The starting design was a 116-residue nanobody modeled against a BrnT family toxin, which it met through its CDR2 region.

Target sequence: MFFEWDEGKNQSNIRKHGIDFADVPDMFNHPMLIRRDEDVECAEERWVSLGWLKALIGVVVYTERRGEVIRIISARKATKREARYYDQIIEN

Starting nanobody: QLQLVESGGGLVQAGGSMRLSCAASGSVSDHQWGWHRQAPGKQRELVAAIVDEFLFYDDSVKGRFTISRDNTKNTVYLQMNSLKVEDTAVYYCARFDDDDSEKTYWGQGTQVTVSS

The two are predicted to dock like this:
């Protein structure tokens, strides 16, 4: 599994959310809750993952290219409600 | 009173496919839903879940199994593809309440047997 992103978008994400895309790949080594992103119309399907992002629960928007490349679009801290969803499923 | 009835289990050859159904006596559009399985001598384990619009899959079934729901039929499904002998288990449908009760409702289970 390989990861890519636009570095300009990464710099914007760091300023806005305090999260570096370089920390995102490790989230894919932990349990994740995943949904389709219904908020945009684009040629590629976008996905939203909820999972461990270093020391917190995070939300990452990404696309999957050719099944093996993950393109990271945005990353943010989960809301209290989203973190509760993760805890209910992963921690029982 | 909520009732959950699983169906669709049976015997299938390795590499085959099978679809499990969980008919609910009420709406499936709300709450959290999951499929668990219990193999002989093992503890019951979560296989797949729907939480709000999020989906979860255990690593052992990721890419092979798909959980879904059909609100018009009050039914939750588990589509199982590329079945392995290790998938042999009794499969249970469950509803999880995310309110203060944290109550879980279980079906009776349906046997899935995968032969090599």
């Amino acid at each position: 599994m390989f990861f890519e992103w636009d570095e300009g978008k990464n710099q914007s994400n760091i300023r806005k959310h305090g999260i570096d895309f370089a920390d995102v790949p490790d989230m894919f080594n932990h349990p994740m809750l995943i949904r389709r992103d219904e908020d945009v119309e684009c040629a590629e399907e976008r996905w939203v993952s909820l999972g461990w992002l270093k020391a917190l629960i995070g939300v990452v928007v990404y696309t999957e290219r050719r099944g093996e490349v993950i393109r990271i679009i945005s990353a943010r801290k989960a809301t209290k409600r989203e973190a509760r969803y993760y805890d209910q499923i992963i921690e029982n | 009173q909520l009732q959950l009835v699983e169906s669709g289990g049976g015997l299938v050859q390795a590499g085959g496919s099978m679809r499990l159904s969980c008919a609910a006596s009420g709406s499936v559009s709300d709450h959290q839903w999951g499929w668990h399985r219990q193999a002989p001598g093992k503890q019951r384990e979560l296989v797949a879940a729907i939480v709000d619009e999020f989906l979860f899959y255990d690593d052992s079934v990721k890419g092979r199994f798909t959980i879904s729901r059909d609100n018009t039929k009050n039914t939750v499904y588990l589509q199982m593809n590329s079945l392995k002998v290790e998938d042999t288990a009794v499969y249970y449908c469950a509803r999880f309440d995310d309110d203060d009760s944290e109550k879980t409702y279980w079906g009776q289970g349906t046997q899935v047997t995968v032969s090599s």

Residues are numbered sequentially along each chain, not by an antibody scheme. The binder's F54 lay across the target's strand residues L33, I34, R35 and L50, while the backbone of neighboring L55 hydrogen-bonded to that of target I34. Binder V51 and F56 bridged from target L33 to a helix carrying Y85, I89 and I90, and binder D52 rested against that helix at Y85.

All structures and binding outcomes here are predictions from a modeled interface, not measurements.

## Round 1: Q32I

With Q32I in CDR1, predicted affinity rose sharply. The glutamine had made no steady contact, whereas isoleucine packed against Q88 and I89 on the target helix, probably giving I89 a better nonpolar partner. Binder L46 and A49 also reached target I89, and D52 gained a hydrogen bond to target Y85, although V51 lost target L33 and I89. This variant became the parent sequence.

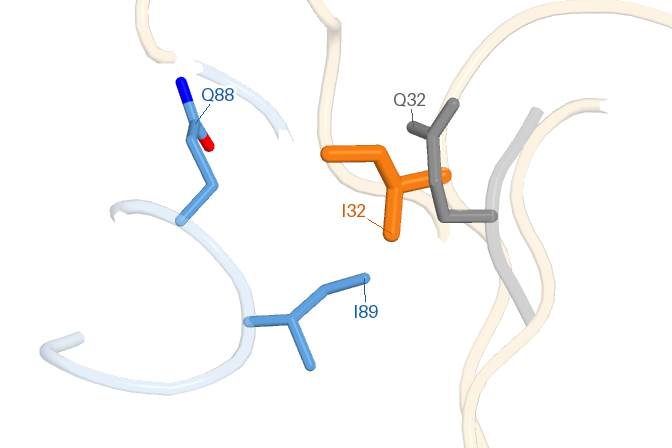
Q32I beside target Q88 and I89, with the old side chain in gray, the new one in orange and target residues in blue. Dashes in these pictures mark polar contacts in a single prediction; the text counts only contacts that most of the models share.

## Round 2: F56I

The CDR2 replacement F56I was computed to be strongly unfavorable. Phenylalanine had spanned target L33, I89 and I90. The shorter isoleucine may have been unable to fill that space, but the variant could not be placed reliably, so its contacts remained uncertain. F56 stayed.

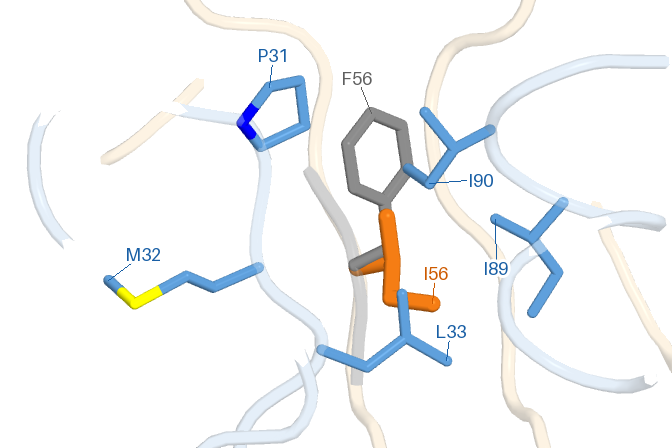
F56I laid onto the parent's pose, with target P31, M32, L33, I89 and I90.

## Round 3: F54W

The nanobody carrying F54W in CDR2 was predicted to bind better. Tryptophan kept the phenylalanine's contacts with target L33, I34, R35, V48 and L50, and added S49 and Y85. The larger ring system appeared to cover more of the strands while reaching the helix. W54 joined the parent sequence.

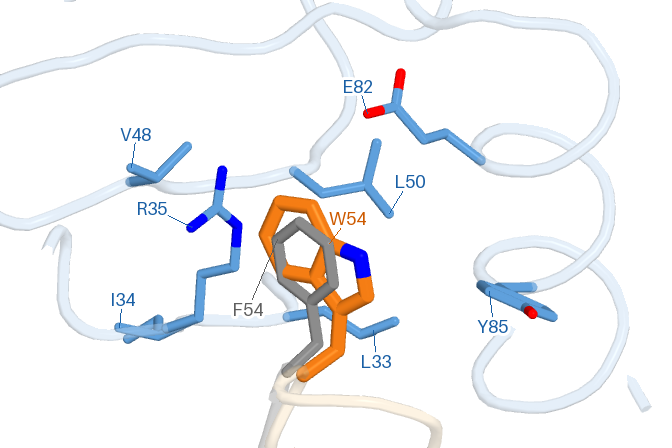
F54W among target L33, I34, R35, V48, L50, E82 and Y85.

## Round 4: F56N

Predicted affinity fell steeply with F56N. Asparagine still touched target L33 and I89 and hydrogen-bonded to the M32 backbone, but it lost I90. Elsewhere, binder L46 left target I89, and E53 gained a salt bridge to target R35. The new polar contacts apparently could not replace a ring on this hydrophobic patch, and the replacement was dropped.

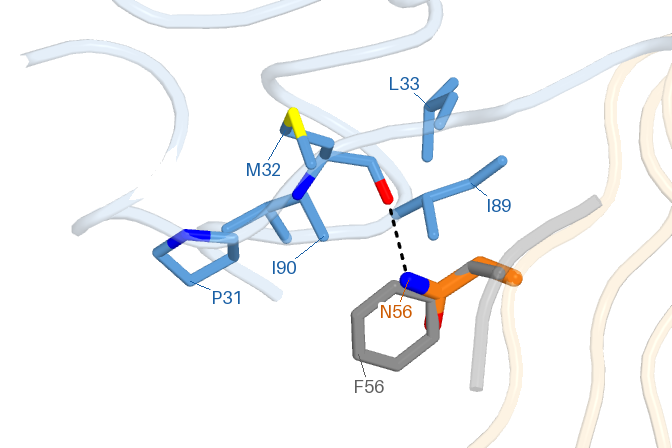
F56N with target P31, M32, L33, I89 and I90.

## Round 5: F96G

F96G, in CDR3, left predicted affinity about the same. Neither residue contacted the target steadily. Binder E53 gained a salt bridge to target R35 and S101 met target Q88, while L46 lost target I89 and D98 lost target R84 and Y85. These shifts may have offset one another. The parent sequence kept F96.

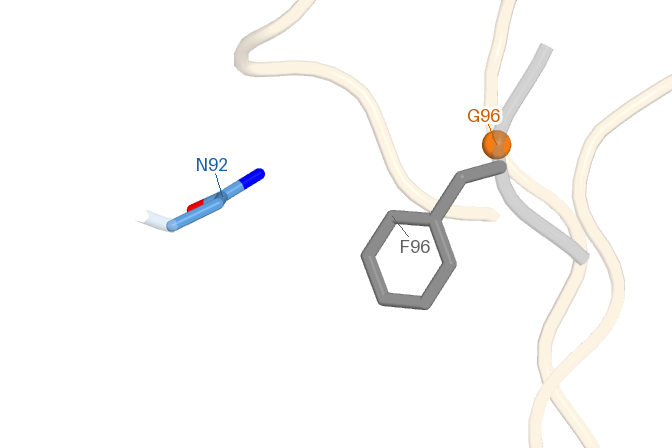
F96G shown with target N92.

## Round 6: D98N

D98N was computed to be roughly neutral. This CDR3 aspartate had made a backbone hydrogen bond with target R84 and leaned on Y85, whereas asparagine lay against target Q88. Removing the charge seemed merely to trade contacts along the helix, and the replacement was not kept.

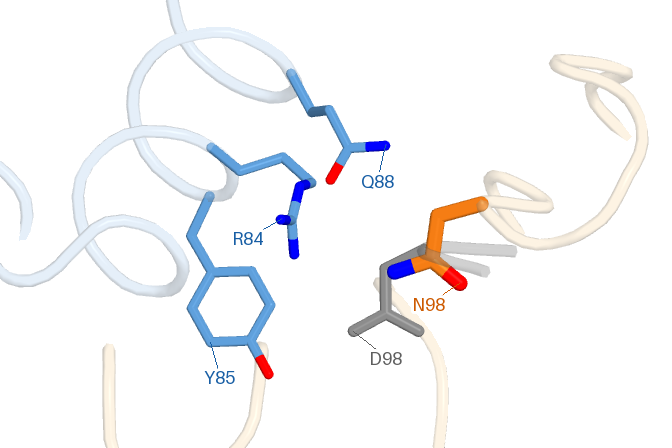
D98N alongside target R84, Y85 and Q88.

## Round 7: E53K+D97A+D98F

Together, E53K+D97A+D98F were computed to be favorable. In CDR2, K53 kept the glutamate's contact with target R35 and added a salt bridge to E38 in a target loop. In CDR3, A97 only grazed target Q88, as the aspartate had, and F98 packed against target R84 and Y85 without the earlier backbone hydrogen bond. Binder F96 gained target I89, while D52 lost its hold on target Y85.

Shedding negative charge may have helped, as may the new packing, but no single replacement could be credited. All three entered the parent sequence.

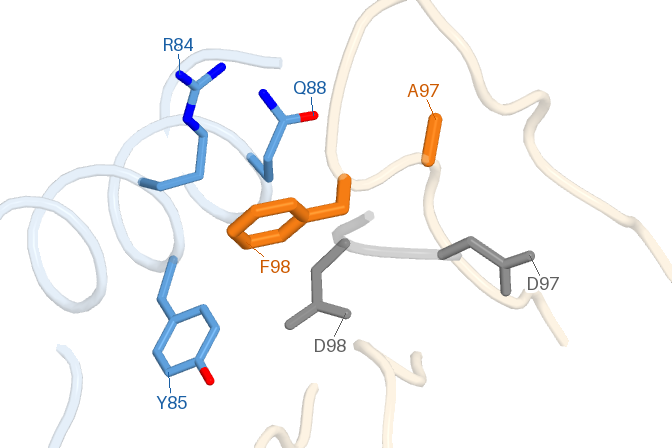
D98F and D97A with target R84, Y85 and Q88.

## Round 8: V51F

The CDR2 variant V51F was predicted to bind far worse. Valine had sat against target Y85, and phenylalanine extended to R81 and E82 as well. Other contacts appeared, including a salt bridge from binder K53 to target D39, but I32 lost target Q88 and I89, and A49 also lost I89. The bulky ring probably pushed the binder out of its fit on the helix. V51 was retained.

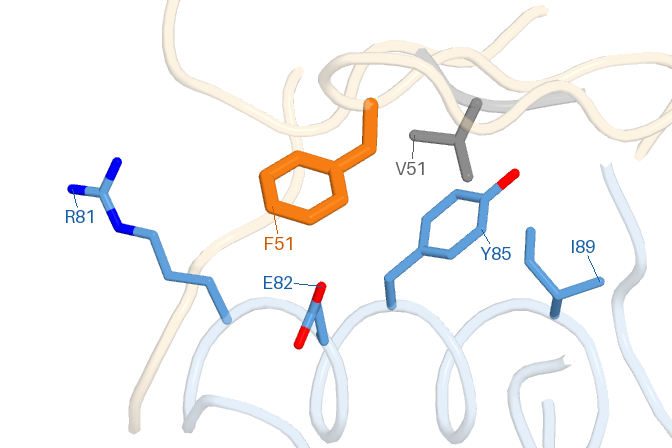
V51F beside target R81, E82, Y85 and I89.

## Round 9: F96I

Predicted binding hardly changed with F96I. In this parent sequence, F96 lay against target Q88 and I89, whereas isoleucine only brushed Q88. As with the earlier glycine, this suggested that the ring contributed little. The parent sequence stood.

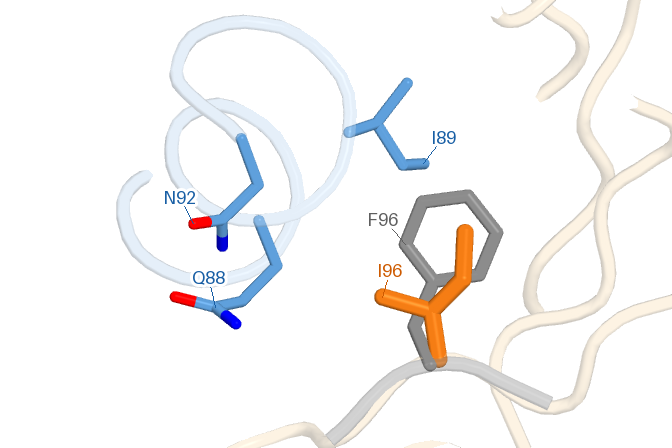
F96I with target Q88, I89 and N92.

## Round 10: F98W

F98W was predicted to bind about as well as the parent sequence. Tryptophan preserved the packing against target R84 and Y85 and added a backbone hydrogen bond with R84. The contacts did not explain why that brought no gain, and F98 remained.

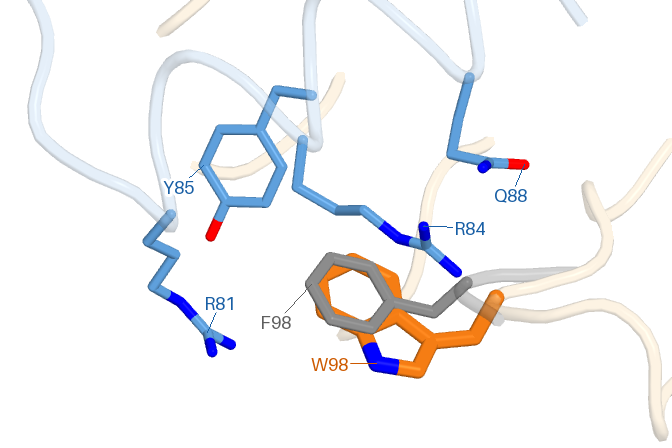
F98W alongside target R81, R84, Y85 and Q88.

## Round 11: V51M

V51M was computed to be highly unfavorable. Methionine kept the valine's contact with target Y85 and reached I89, but binder L46 and A49 came away from I89, and I32 from Y85. As with phenylalanine, a larger side chain here seemed to make contacts at its neighbors' expense. It was set aside.

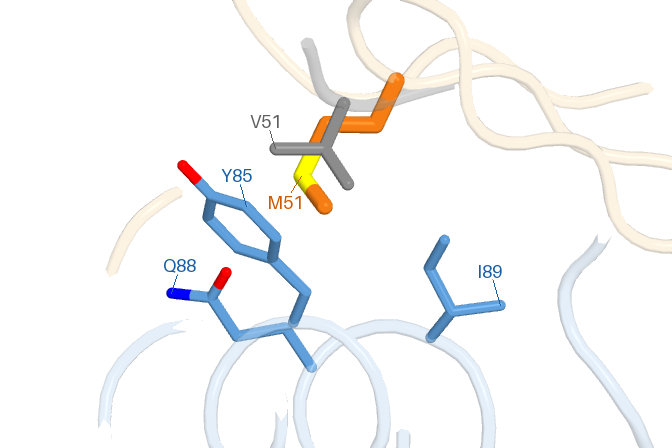
V51M beside target Y85, Q88 and I89.

## Round 12: L55R

With L55R in CDR2, predicted affinity held steady. Arginine made the same backbone-to-backbone hydrogen bond with target I34 as leucine had. That bond uses no side-chain atoms, which probably explains why such different chemistry was tolerated. L55 stayed in the parent sequence.

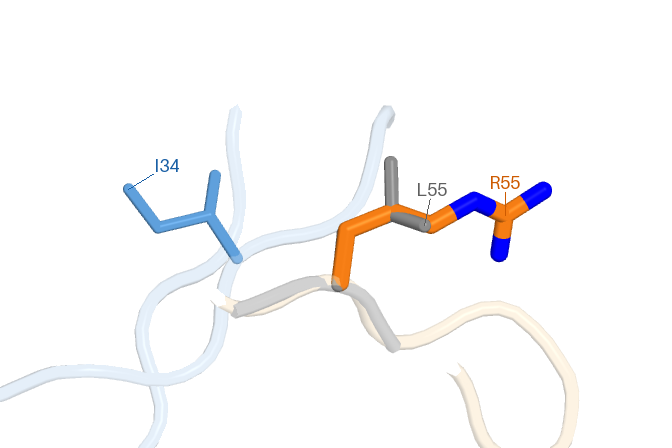
L55R next to target I34.

## Round 13: F98S

F98S made no appreciable difference to predicted binding. Serine only skimmed target R84 and Q88, giving up the ring's packing against R84 and Y85. That packing therefore seemed dispensable, though the replacement was not carried forward.

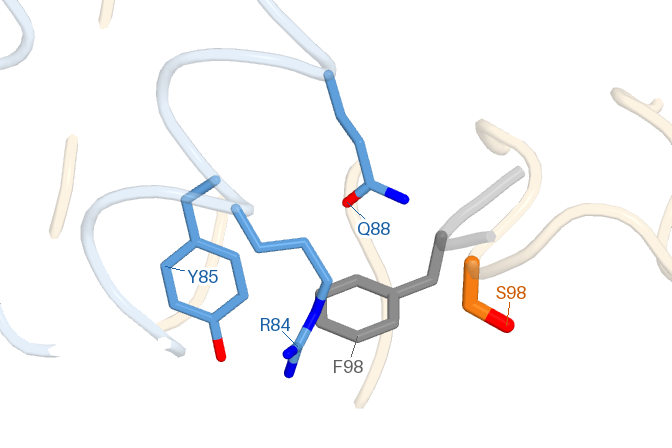
F98S with target R84, Y85 and Q88.

## Round 14: F56I

Made on the updated parent sequence, F56I was predicted to bind worse. Isoleucine touched target M32 and L33 but lacked the phenylalanine's contacts with I89 and I90. Binder L46 also lost target I89, and F96 lost target Q88. Hydrophobicity alone was apparently insufficient without the reach to join strand and helix, and F56 was kept.

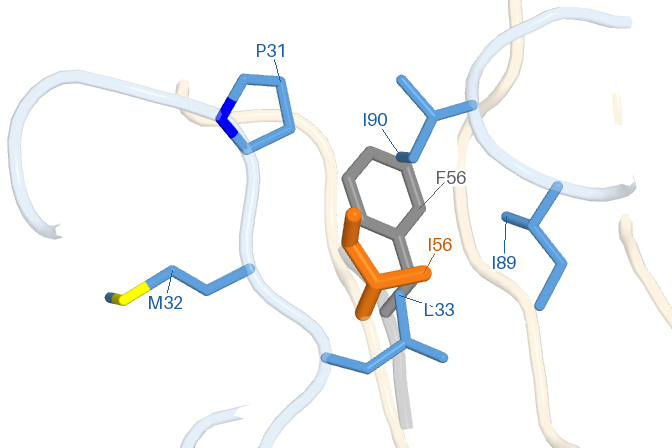
F56I among target P31, M32, L33, I89 and I90.

## Round 15: D52F

Predicted affinity fell with D52F in CDR2. The aspartate had no steady contact in this parent sequence, while phenylalanine settled against target Y85. Binder V51 gained target L33 and I89, and F98 gained target Q88. However, I32 lost target Y85 and I89, and A49 lost I89, which may have outweighed the additions. The replacement was discarded.

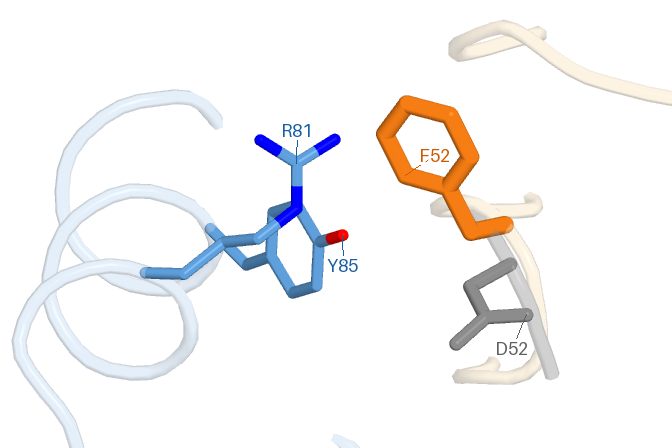
D52F beside target R81 and Y85.

## Round 16: W54Y

W54Y was computed to be about neutral. Tyrosine retained target L33, I34, R35 and L50 but gave up V48, S49 and Y85. Its new hydrogen bond to R35, along with a contact between binder V51 and target I89, may have made up for the smaller footprint. W54 stayed.

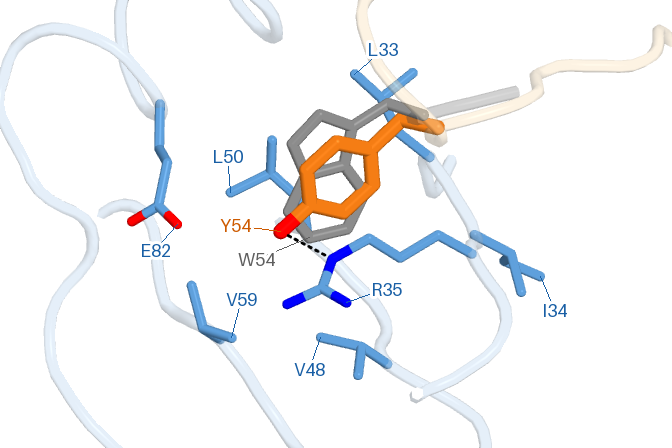
W54Y among target L33, I34, R35, V48, L50, V59 and E82.

## Round 17: F98L

F98L left predicted affinity essentially level. Where phenylalanine had rested on target R84 and Y85, leucine made only glancing contact with R84 and Q88, again suggesting a permissive position. The parent sequence was unchanged.

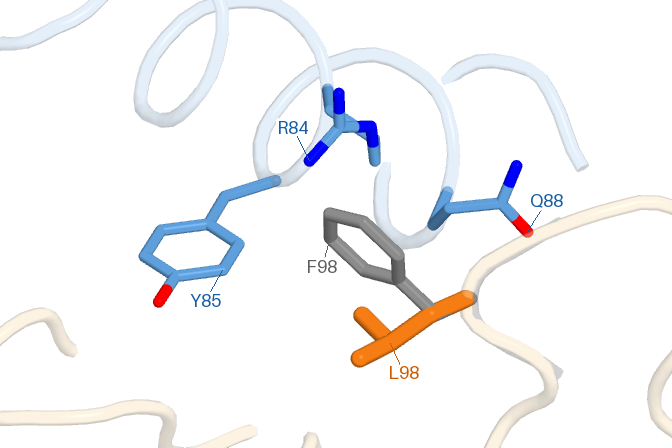
F98L alongside target R84, Y85 and Q88.

## What the predictions favored

The best design was the one from round 7, carrying Q32I+E53K+F54W+D97A+D98F. It was predicted to bind far better than the start, and its interface was modeled with confidence.

Final nanobody: QLQLVESGGGLVQAGGSMRLSCAASGSVSDHIWGWHRQAPGKQRELVAAIVDKWLFYDDSVKGRFTISRDNTKNTVYLQMNSLKVEDTAVYYCARFAFDDSEKTYWGQGTQVTVSS

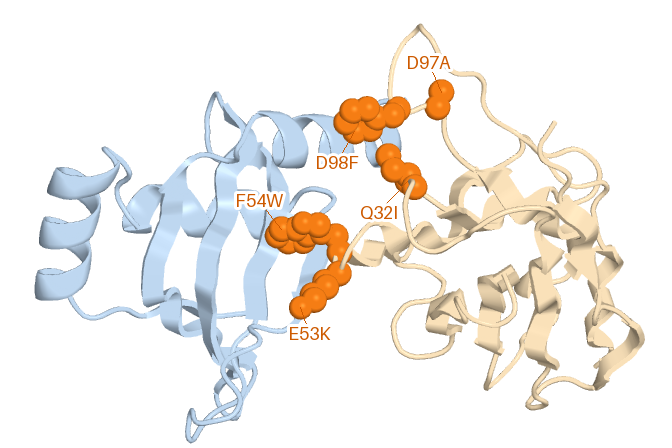
The whole final complex, with the target in pale blue, the binder in pale orange and side chains that differ from the start as orange spheres.

The predictions favored a binder that covered the largely hydrophobic surface running from the target's strands, around L33 and L50, to its helix, around Y85 and I89. On the binder, that meant a nonpolar isoleucine at 32 against the helix, tryptophan or tyrosine at 54 across the strands, and phenylalanine at 56 linking the two. A compact valine suited 51. Lysine at 53 paired with target E38, though it was tested only in combination. Binder position 55 contributed through its backbone, and 96 and 98 tolerated varied side chains.

The predictions disfavored a shorter or polar side chain at binder position 56 and extra bulk at 51 or 52. Those bulky replacements made new contacts, but each disturbed the packing of binder I32 and A49 against the target helix, which appeared to be the more valuable fit to preserve.